Researcher: The target is an HTH araC/xylS-type domain-containing protein from Bacteroidota: MLTIYNQTERISSNFKKLIFQNNFLESPSFFAKKLNISTSHLNDCVNSNTGKSVTYWLQNAMIVEAQRLLYYTDNDVKEIAYNLGFEDHSYFSRLFKKISNETPLSFRRKFRE

The starting design is a 70-residue minibinder: SERERAEEIFRKLILARHFLTMSKNPEKTKEELLEILKEVMKEKGLDNFEEVKEVLEKMLEAVEEERAKQ

The predicted pose of the binder on its target:
């Protein structure tokens, strides 16, 4: 019991550190391999610690990077989605809105007014 | 450059806010995030850690205030 809780906290903390080290374009398997555990075990630890999946946090980090690009560059939304590895611009916009509660264009307009 | 450092810190603070907002124990999570950020910022040569610490403390206060309303 205590060993499982300590391992969960350690794995989740190392996952967060990898995200803060700018690994947000990597797959869940990259993180699991880096931490020398299965993807299923990583997701169990992250879900237990944060209440959200590995995929959620990676998508969240990607959208935060999109927000940075919208704020600091003049790149259009399609270009930003492409640079972040999205093949489907519509999917990117839906994910952005899900996480940011507004469209990419609306987000940019707030800083350009 | 100064702008690149500001952009890096901005991204990290937004991510940290999301971890705090979702946390079951925000105080413990804040302490964890500070240890992670201190280490990552040192690795990247960013020297604004005391300012980051102040922002996280204010974020924690905001999270706790919002939860107290519910």
């Amino acid at each position: 019991m205590l060993t499982i809780y300590n391992q969960t906290e350690r794995i989740s903390s190392n996952f967060k550190k990898l995200i803060f080290q700018n690994n947000f374009l990597e797959s869940p398997s990259f993180f699991a391999k880096k931490l020398n555990i299965s993807t299923s075990h990583l997701n169990d630890c992250v879900n237990s610690n944060t209440g959200k999946s590995v995929t959620y946090w990676l998508q969240n980090a990607m959208i935060v990077e999109a927000q940075r690009l919208l704020y600091y560059t003049d790149n259009d939304v399609k270009e930003i989605a492409y640079n972040l590895g999205f093949e489907d611009h519509s999917y990117f916009s839906r994910l952005f809105k899900k996480i940011s509660n507004e469209t990419p264009l609306s987000f940019r307009r707030k800083f350009r007014e | 450059s100064e702008r690149e450092r500001a952009e890096e810190i901005f991204r990290k603070l937004i991510l940290a806010r999301h971890f705090l907002t979702m946390s079951k124990n925000p105080e413990k999570t804040k302490e964890e995030l500070l240890e992670i950020l201190k280490e990552v910022m040192k690795e990247k040569g960013l020297d604004n850690f005391e300012e980051v610490k102040e922002v996280l403390e204010k974020m924690l206060e905001a999270v706790e205030e919002e939860r107290a309303k519910q």

Where does it sit?

Modeller: Its first helix runs past the target's Tyr72, Arg68, Val64, Phe20 and Trp57. Its second follows the target helix from Glu9 to Gln21. All structures and binding effects here are computed, not measured. Edits are to the binder, and the residues they touch are the target's. Each trial is compared with the reference, the best design so far.

Researcher: The first trial is Leu33Gly with Ile36Leu, in helix 2. Both original residues touch Phe20, and Ile36 also meets Ser13, Lys16 and Lys17. Is this variant worth pursuing?

Modeller: No, predicted binding is far worse, with no reliable placement. Glycine probably uncovers Phe20 and loosens the helix, though Leu36 may contribute.

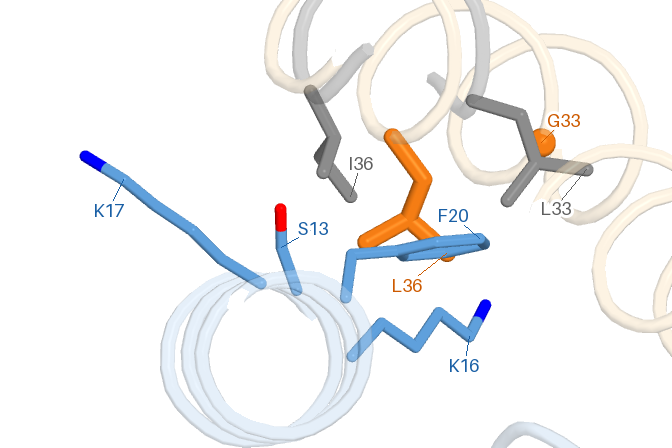
Leu33Gly and Ile36Leu overlaid on the earlier pose near Lys16 and Phe20, with old side chains gray, new ones orange and target residues blue. In every panel, a dashed line is a polar contact in that particular model; the text counts only contacts that most of the models share.

Researcher: In helix 2, Glu32 pairs with Lys16 and hydrogen-bonds to Ser13, while Glu39 pairs with Lys17. How would you describe the impact of Glu32Ile with Glu39Ala?

Modeller: Strongly negative, most likely. The model finds no convincing pose, plausibly because both lysines lose an acidic partner.

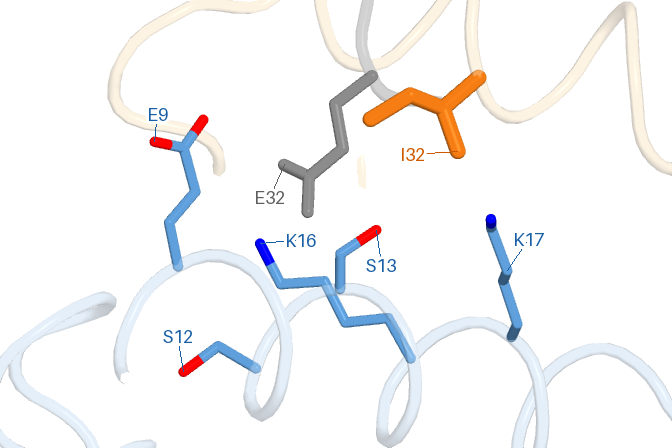
Glu32Ile near the target's Ser13, Lys16 and Lys17.

Researcher: Loop residue Lys24 only grazes Ser48. Does Lys24Leu with Glu32Ser, again replacing Lys16's partner, reduce affinity?

Modeller: Yes, predicted affinity falls sharply. Leu24 still grazes Ser48, but Ser32 only brushes Ser13. The missing salt bridge is the likelier cause.

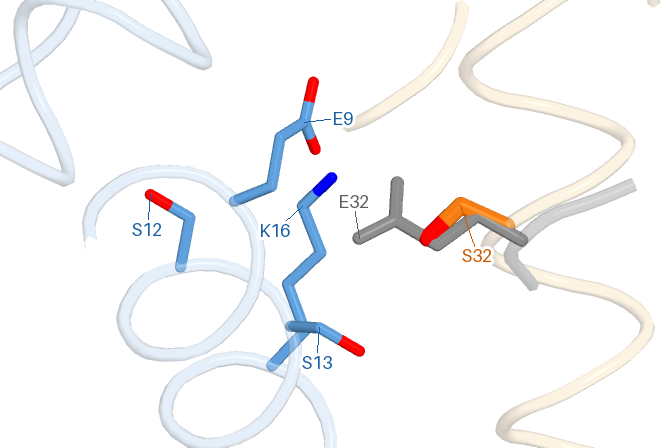
Glu32Ser near the target's Ser13 and Lys16.

Researcher: In helix 1, Glu7 pairs with Arg68 and touches Tyr72, and Ile14 rests on Val64. Does Glu7Gln with Ile14Arg help or hurt?

Modeller: It helps predicted binding, and both edits enter the reference. Gln7 hydrogen-bonds to Arg68 and keeps the packing. Arg14 retains Val64, reaches Phe107 and hydrogen-bonds to Gln67. The binder's Phe10 gains Tyr71 and Tyr72, though its His18 leaves Trp57. The broader coverage may explain the gain.

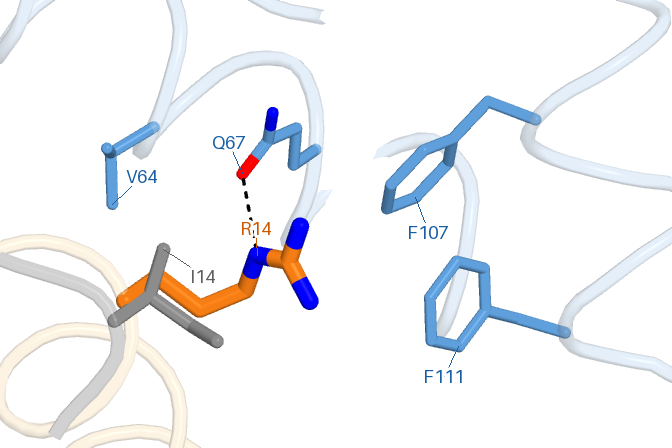
Ile14Arg near the target's Val64, Gln67 and Phe107.

Researcher: Also in helix 1, Glu8 hydrogen-bonds to Asn22, and Phe19 sits among Lys16, Phe20 and Trp57. Is Glu8Gln with Phe19Lys worth pursuing?

Modeller: No, predicted binding is much weaker and the pose uncertain. Lysine probably suits neither the aromatic rings nor the positive Lys16, but Gln8 may also cost something.

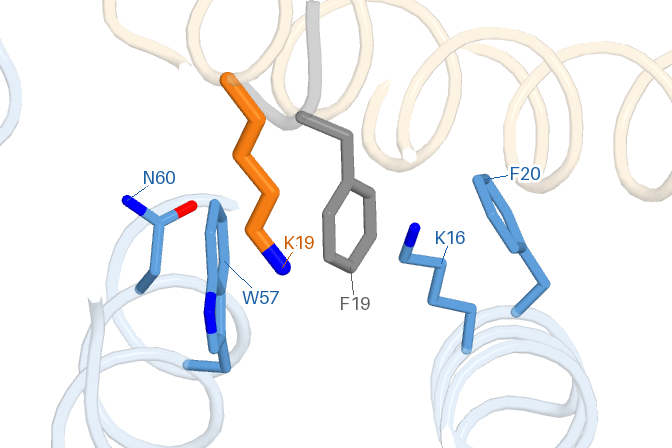
Phe19Lys overlaid on the earlier pose near Lys16, Phe20 and Trp57.

Researcher: Lys12 in helix 1 lies against Phe20, and Lys44 in helix 2 skims Asn22. What is the impact of Lys12Gln with Lys44Ala?

Modeller: Negative, most likely. Gln12 keeps Phe20, Ala44 has no lasting contact, and the binder's Val40 slips off Lys17. These small shifts don't clearly explain the loss.

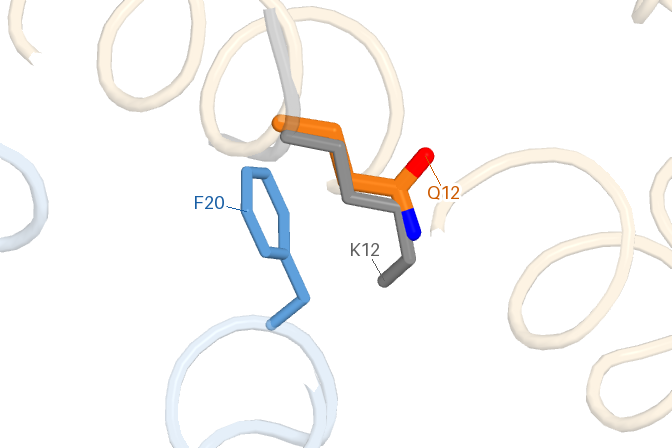
Lys12Gln beside the target's Phe20.

Researcher: Arg11 in helix 1 hydrogen-bonds to Asn22, pairs with Glu65, and touches Val64 and the like-charged Arg68. Does Arg11Ser, with Lys12Phe beside Phe20, reduce affinity?

Modeller: No, predicted affinity is about unchanged. Phe12 keeps Phe20, while Ser11 hardly reaches the target. Relief from repulsion by Arg68 might offset the lost bonds.

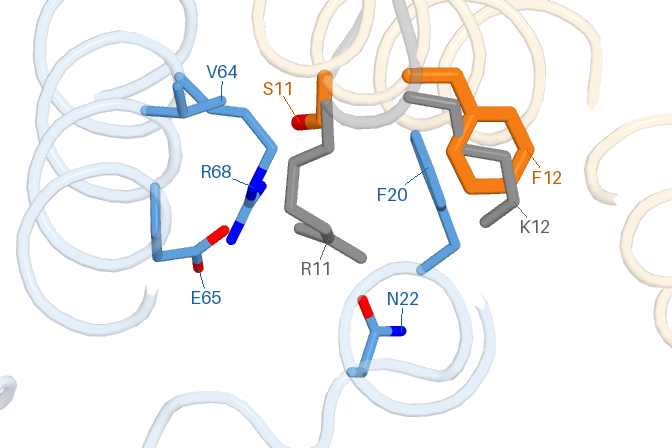
Arg11Ser and Lys12Phe near the target's Phe20, Asn22 and Glu65.

Researcher: Gln7 hydrogen-bonds to Arg68, and Arg14 spans Val64, Gln67 and Phe107. Does Gln7Glu with Arg14Leu help or hurt?

Modeller: It hurts predicted binding greatly. Glu7 restores the salt bridge but no longer packs along Arg68, and Leu14 reaches only Val64. The binder's Phe10 also loses Gln67. The salt bridge apparently cannot make up for these losses.

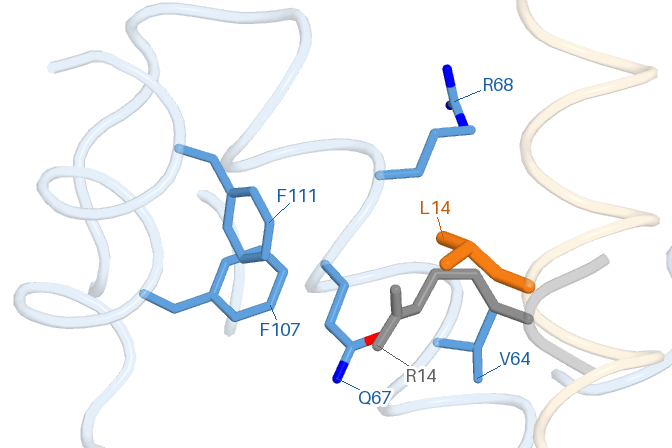
Arg14Leu near the target's Val64, Gln67 and Phe107.

Researcher: Late in helix 1, His18 hydrogen-bonds to Asn60 and Met22 touches Trp57. Is His18Asn with Met22Ala worth pursuing?

Modeller: Yes, it is predicted to bind better and becomes the reference. Asn18 and Ala22 keep the same partners, so the contacts don't explain the gain. Smaller side chains may simply fit more easily.

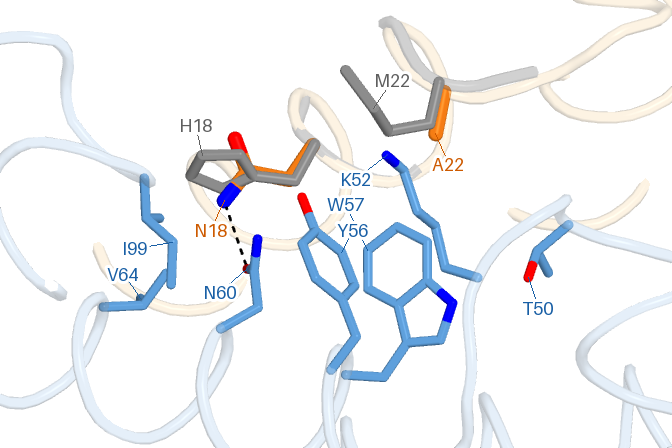
His18Asn and Met22Ala near the target's Trp57 and Asn60.

Researcher: Lys12 still touches Phe20, while Lys69 in helix 3 has no stable partner. How would you describe Lys12Phe with Lys69Ala?

Modeller: The effect is most likely negligible. Phe12 keeps Phe20, and Ala69 stays clear. The binder's Arg11 trades Glu65 for Phe20's backbone. A ring seems to offer no more than lysine's carbon chain.

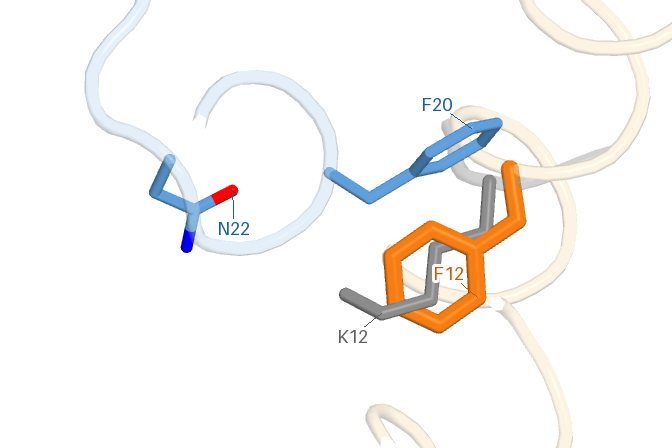
Lys12Phe near the target's Phe20 and Asn22.

Researcher: Glu8 hydrogen-bonds to Asn22, and Ala16 in helix 1 just brushes Phe20. Does Glu8Gln with Ala16Leu reduce affinity?

Modeller: Yes, steeply, in the prediction. Leu16 packs against Phe20, but Gln8 loses the hydrogen bond and the binder's Val40 leaves Gln21. Crowding or the lost bond could be responsible.

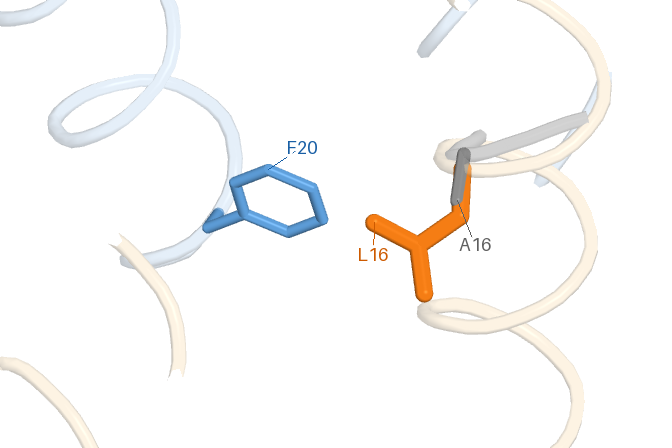
Ala16Leu beside the target's Phe20.

Researcher: Arg11 holds Asn22, Val64 and Glu65, and Lys12 touches Phe20. On the present reference, does Arg11Ser with Lys12Phe help or hurt?

Modeller: Here it hurts predicted binding. Phe12 keeps Phe20, but Ser11 makes only glancing contact, and the binder's Glu8 loses Asn22. Serine is the likelier cause, although similar losses were tolerated earlier, so the background seems to matter.

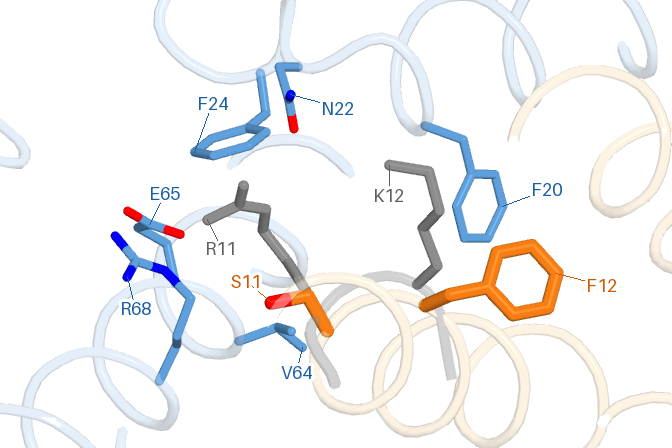
Arg11Ser and Lys12Phe near the target's Phe20, Val64 and Glu65.

Researcher: With Lys12 on Phe20 and Lys24 grazing Ser48, is Lys12Phe with Lys24Gly worth pursuing?

Modeller: Not for binding, which is predicted to stay about level. Phe12 holds Phe20, the binder's Arg11 again swaps Glu65 for Phe20's backbone, and Gly24 leaves the target. That loop contact appears dispensable.

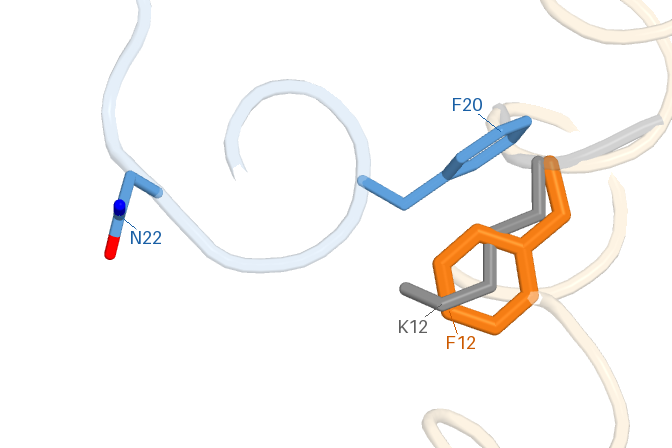
Lys12Phe beside the target's Phe20 and Asn22.

Researcher: Arg11 bonds to Asn22 and Glu65, and Glu43 in helix 2 to Lys17 and Gln21. What is the impact of Arg11Tyr with Glu43Thr?

Modeller: Negative, most likely. Tyr11 lies against Phe24, Val64 and Glu65, while Thr43 has no steady partner. The new packing probably cannot replace the polar bonds lost at both positions.

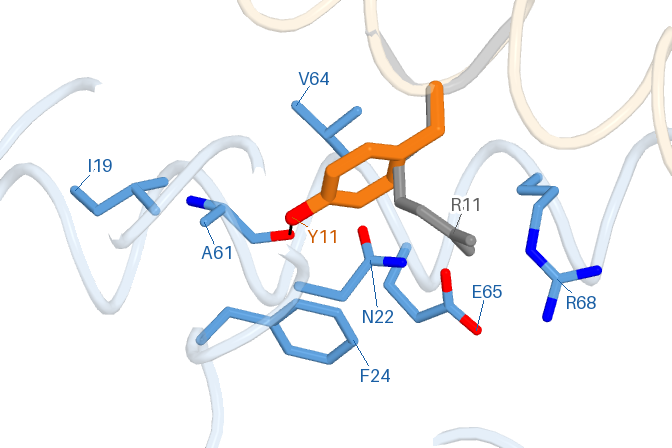
Arg11Tyr near the target's Phe24, Val64 and Glu65.

Researcher: Phe19 contacts Lys16, Phe20 and Trp57, and Leu33 contacts Phe20. Does Phe19Tyr with Leu33Ser reduce affinity?

Modeller: No, predicted affinity is roughly the same. Tyr19 keeps those partners, and Ser33 hydrogen-bonds to Lys16, although the binder's Glu32 loses its hold on Ser13. The retained ring and new bond may compensate for the missing leucine.

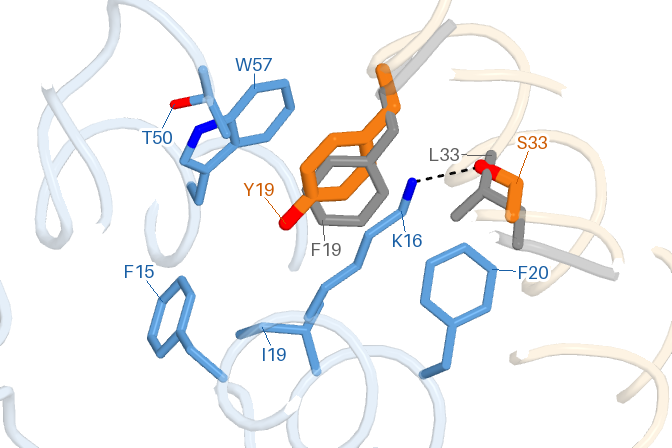
Phe19Tyr and Leu33Ser near the target's Lys16, Phe20 and Trp57.

Researcher: Gln7 lies on Arg68 and Tyr72, and Val40 in helix 2 on Lys17, Phe20 and Gln21. Does Gln7Asp with Val40His help or hurt?

Modeller: It hurts predicted binding badly. Asp7 pairs with Arg68 without packing along it, His40 finds no stable contact, and the binder's Glu39 loses its bridge to Lys17. Histidine may fit poorly, though either edit could contribute.

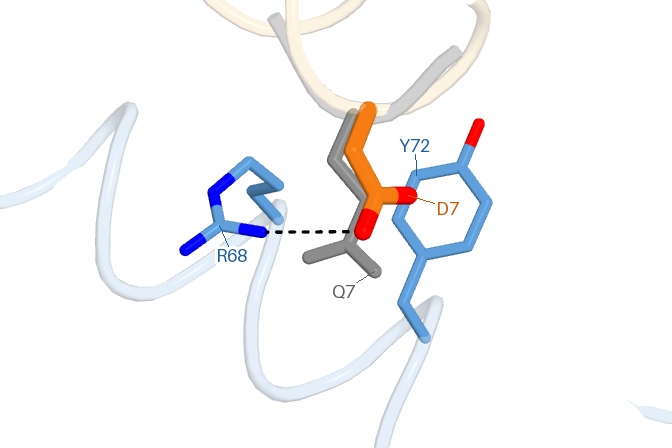
Gln7Asp near the target's Arg68 and Tyr72.

Researcher: Phe19 and, in helix 2, Leu37 both press on Phe20. Is Phe19Ile with Leu37Thr worth pursuing?

Modeller: No, predicted binding is far poorer. Ile19 still meets Lys16, Phe20 and Trp57, but Thr37 scarcely reaches Phe20. Smaller, branched side chains probably enclose that ring less well.

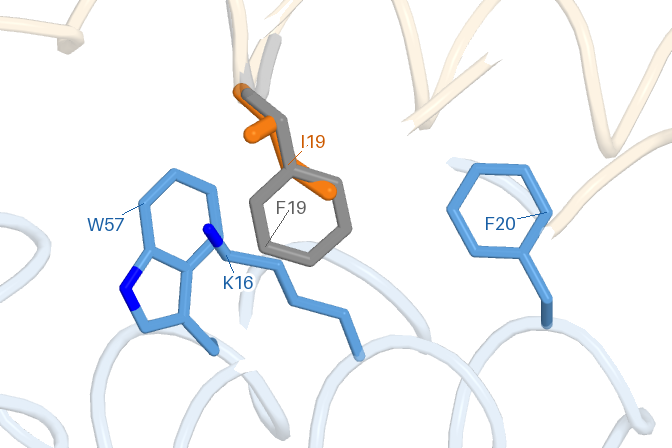
Phe19Ile near the target's Lys16, Phe20 and Trp57.

Researcher: Arg14 reaches Val64, Gln67 and Phe107, and Ile36 covers Ser13, Lys17 and Phe20. How would you describe Arg14Asn with Ile36Arg?

Modeller: The effect is most likely negligible. The binder's Asn14 keeps only Val64. Arg36 retains the packing and hydrogen-bonds to the target's Ser13 and Asn14, despite Lys17's nearby charge. A gain there may balance a loss at position 14.

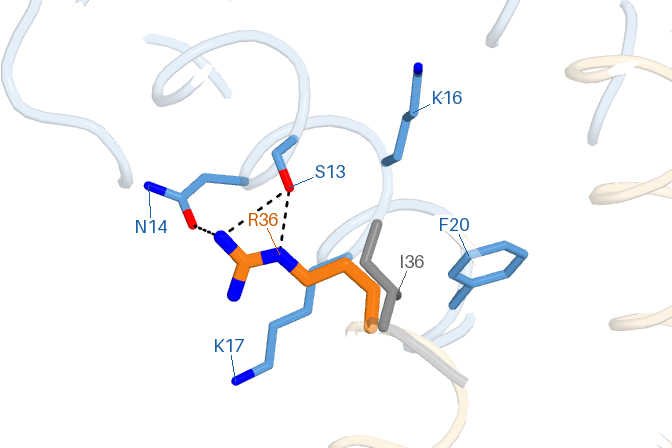
Ile36Arg near the target's Ser13, Asn14, Lys17 and Phe20.

Researcher: In helix 2, Lys28 pairs with Glu9, and Glu43 with Lys17. Does Lys28Leu with Glu43Arg reduce affinity?

Modeller: Yes, the predicted drop is large, and no dependable pose emerges. Both salt bridges are forfeited, and Arg43 probably repels Lys17.

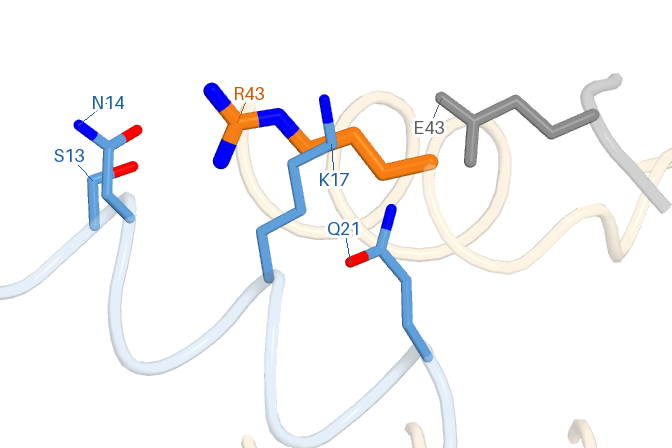
Glu43Arg overlaid on the earlier pose near Lys17 and Gln21.

Researcher: Which design is best overall?

Modeller: The one carrying Glu7Gln, Ile14Arg, His18Asn and Met22Ala: SERERAQEIFRKLRLARNFLTASKNPEKTKEELLEILKEVMKEKGLDNFEEVKEVLEKMLEAVEEERAKQ

It is predicted to bind far better than the start, with a confidently modelled interface.

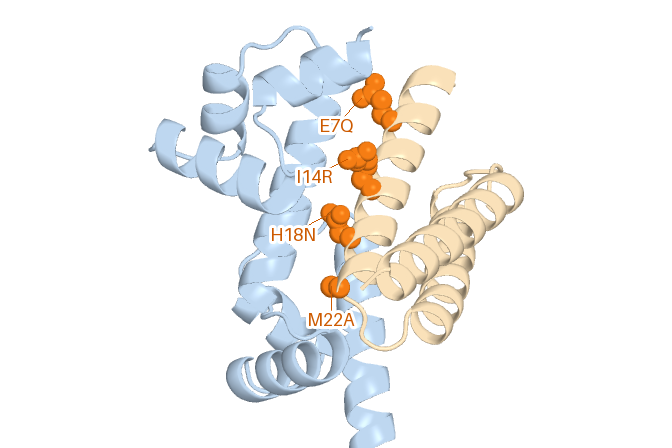
The final complex, with the target pale blue, the binder pale orange and changed side chains as orange spheres.

Researcher: What does this target want from a binder?

Modeller: The predictions favor nonpolar cover around the target's Phe20, from an aromatic ring at binder position 19 together with Leu15, Leu37 and Val40. They also favor matched charges along helix 2, with acids at 32, 39 and 43 facing Lys16 and Lys17, and Lys28 facing Glu9.

On helix 1, they favor Gln7 against Arg68, Glu8 and Arg11 by Asn22, Phe10 on Tyr71 and Tyr72, Arg14 reaching Gln67 and Phe107, and compact Asn18 and Ala22 by Asn60 and Trp57. Binder positions 12 and 24 look more forgiving, and 33 and 36 can take polar residues that find hydrogen bonds.

The predictions argue against removing or reversing those acids, and against Asp or Glu at 7, bulk at 16, a nonaromatic residue at 19, glycine at 33 or histidine at 40. Because every trial pairs its edits, each single-position preference remains an inference.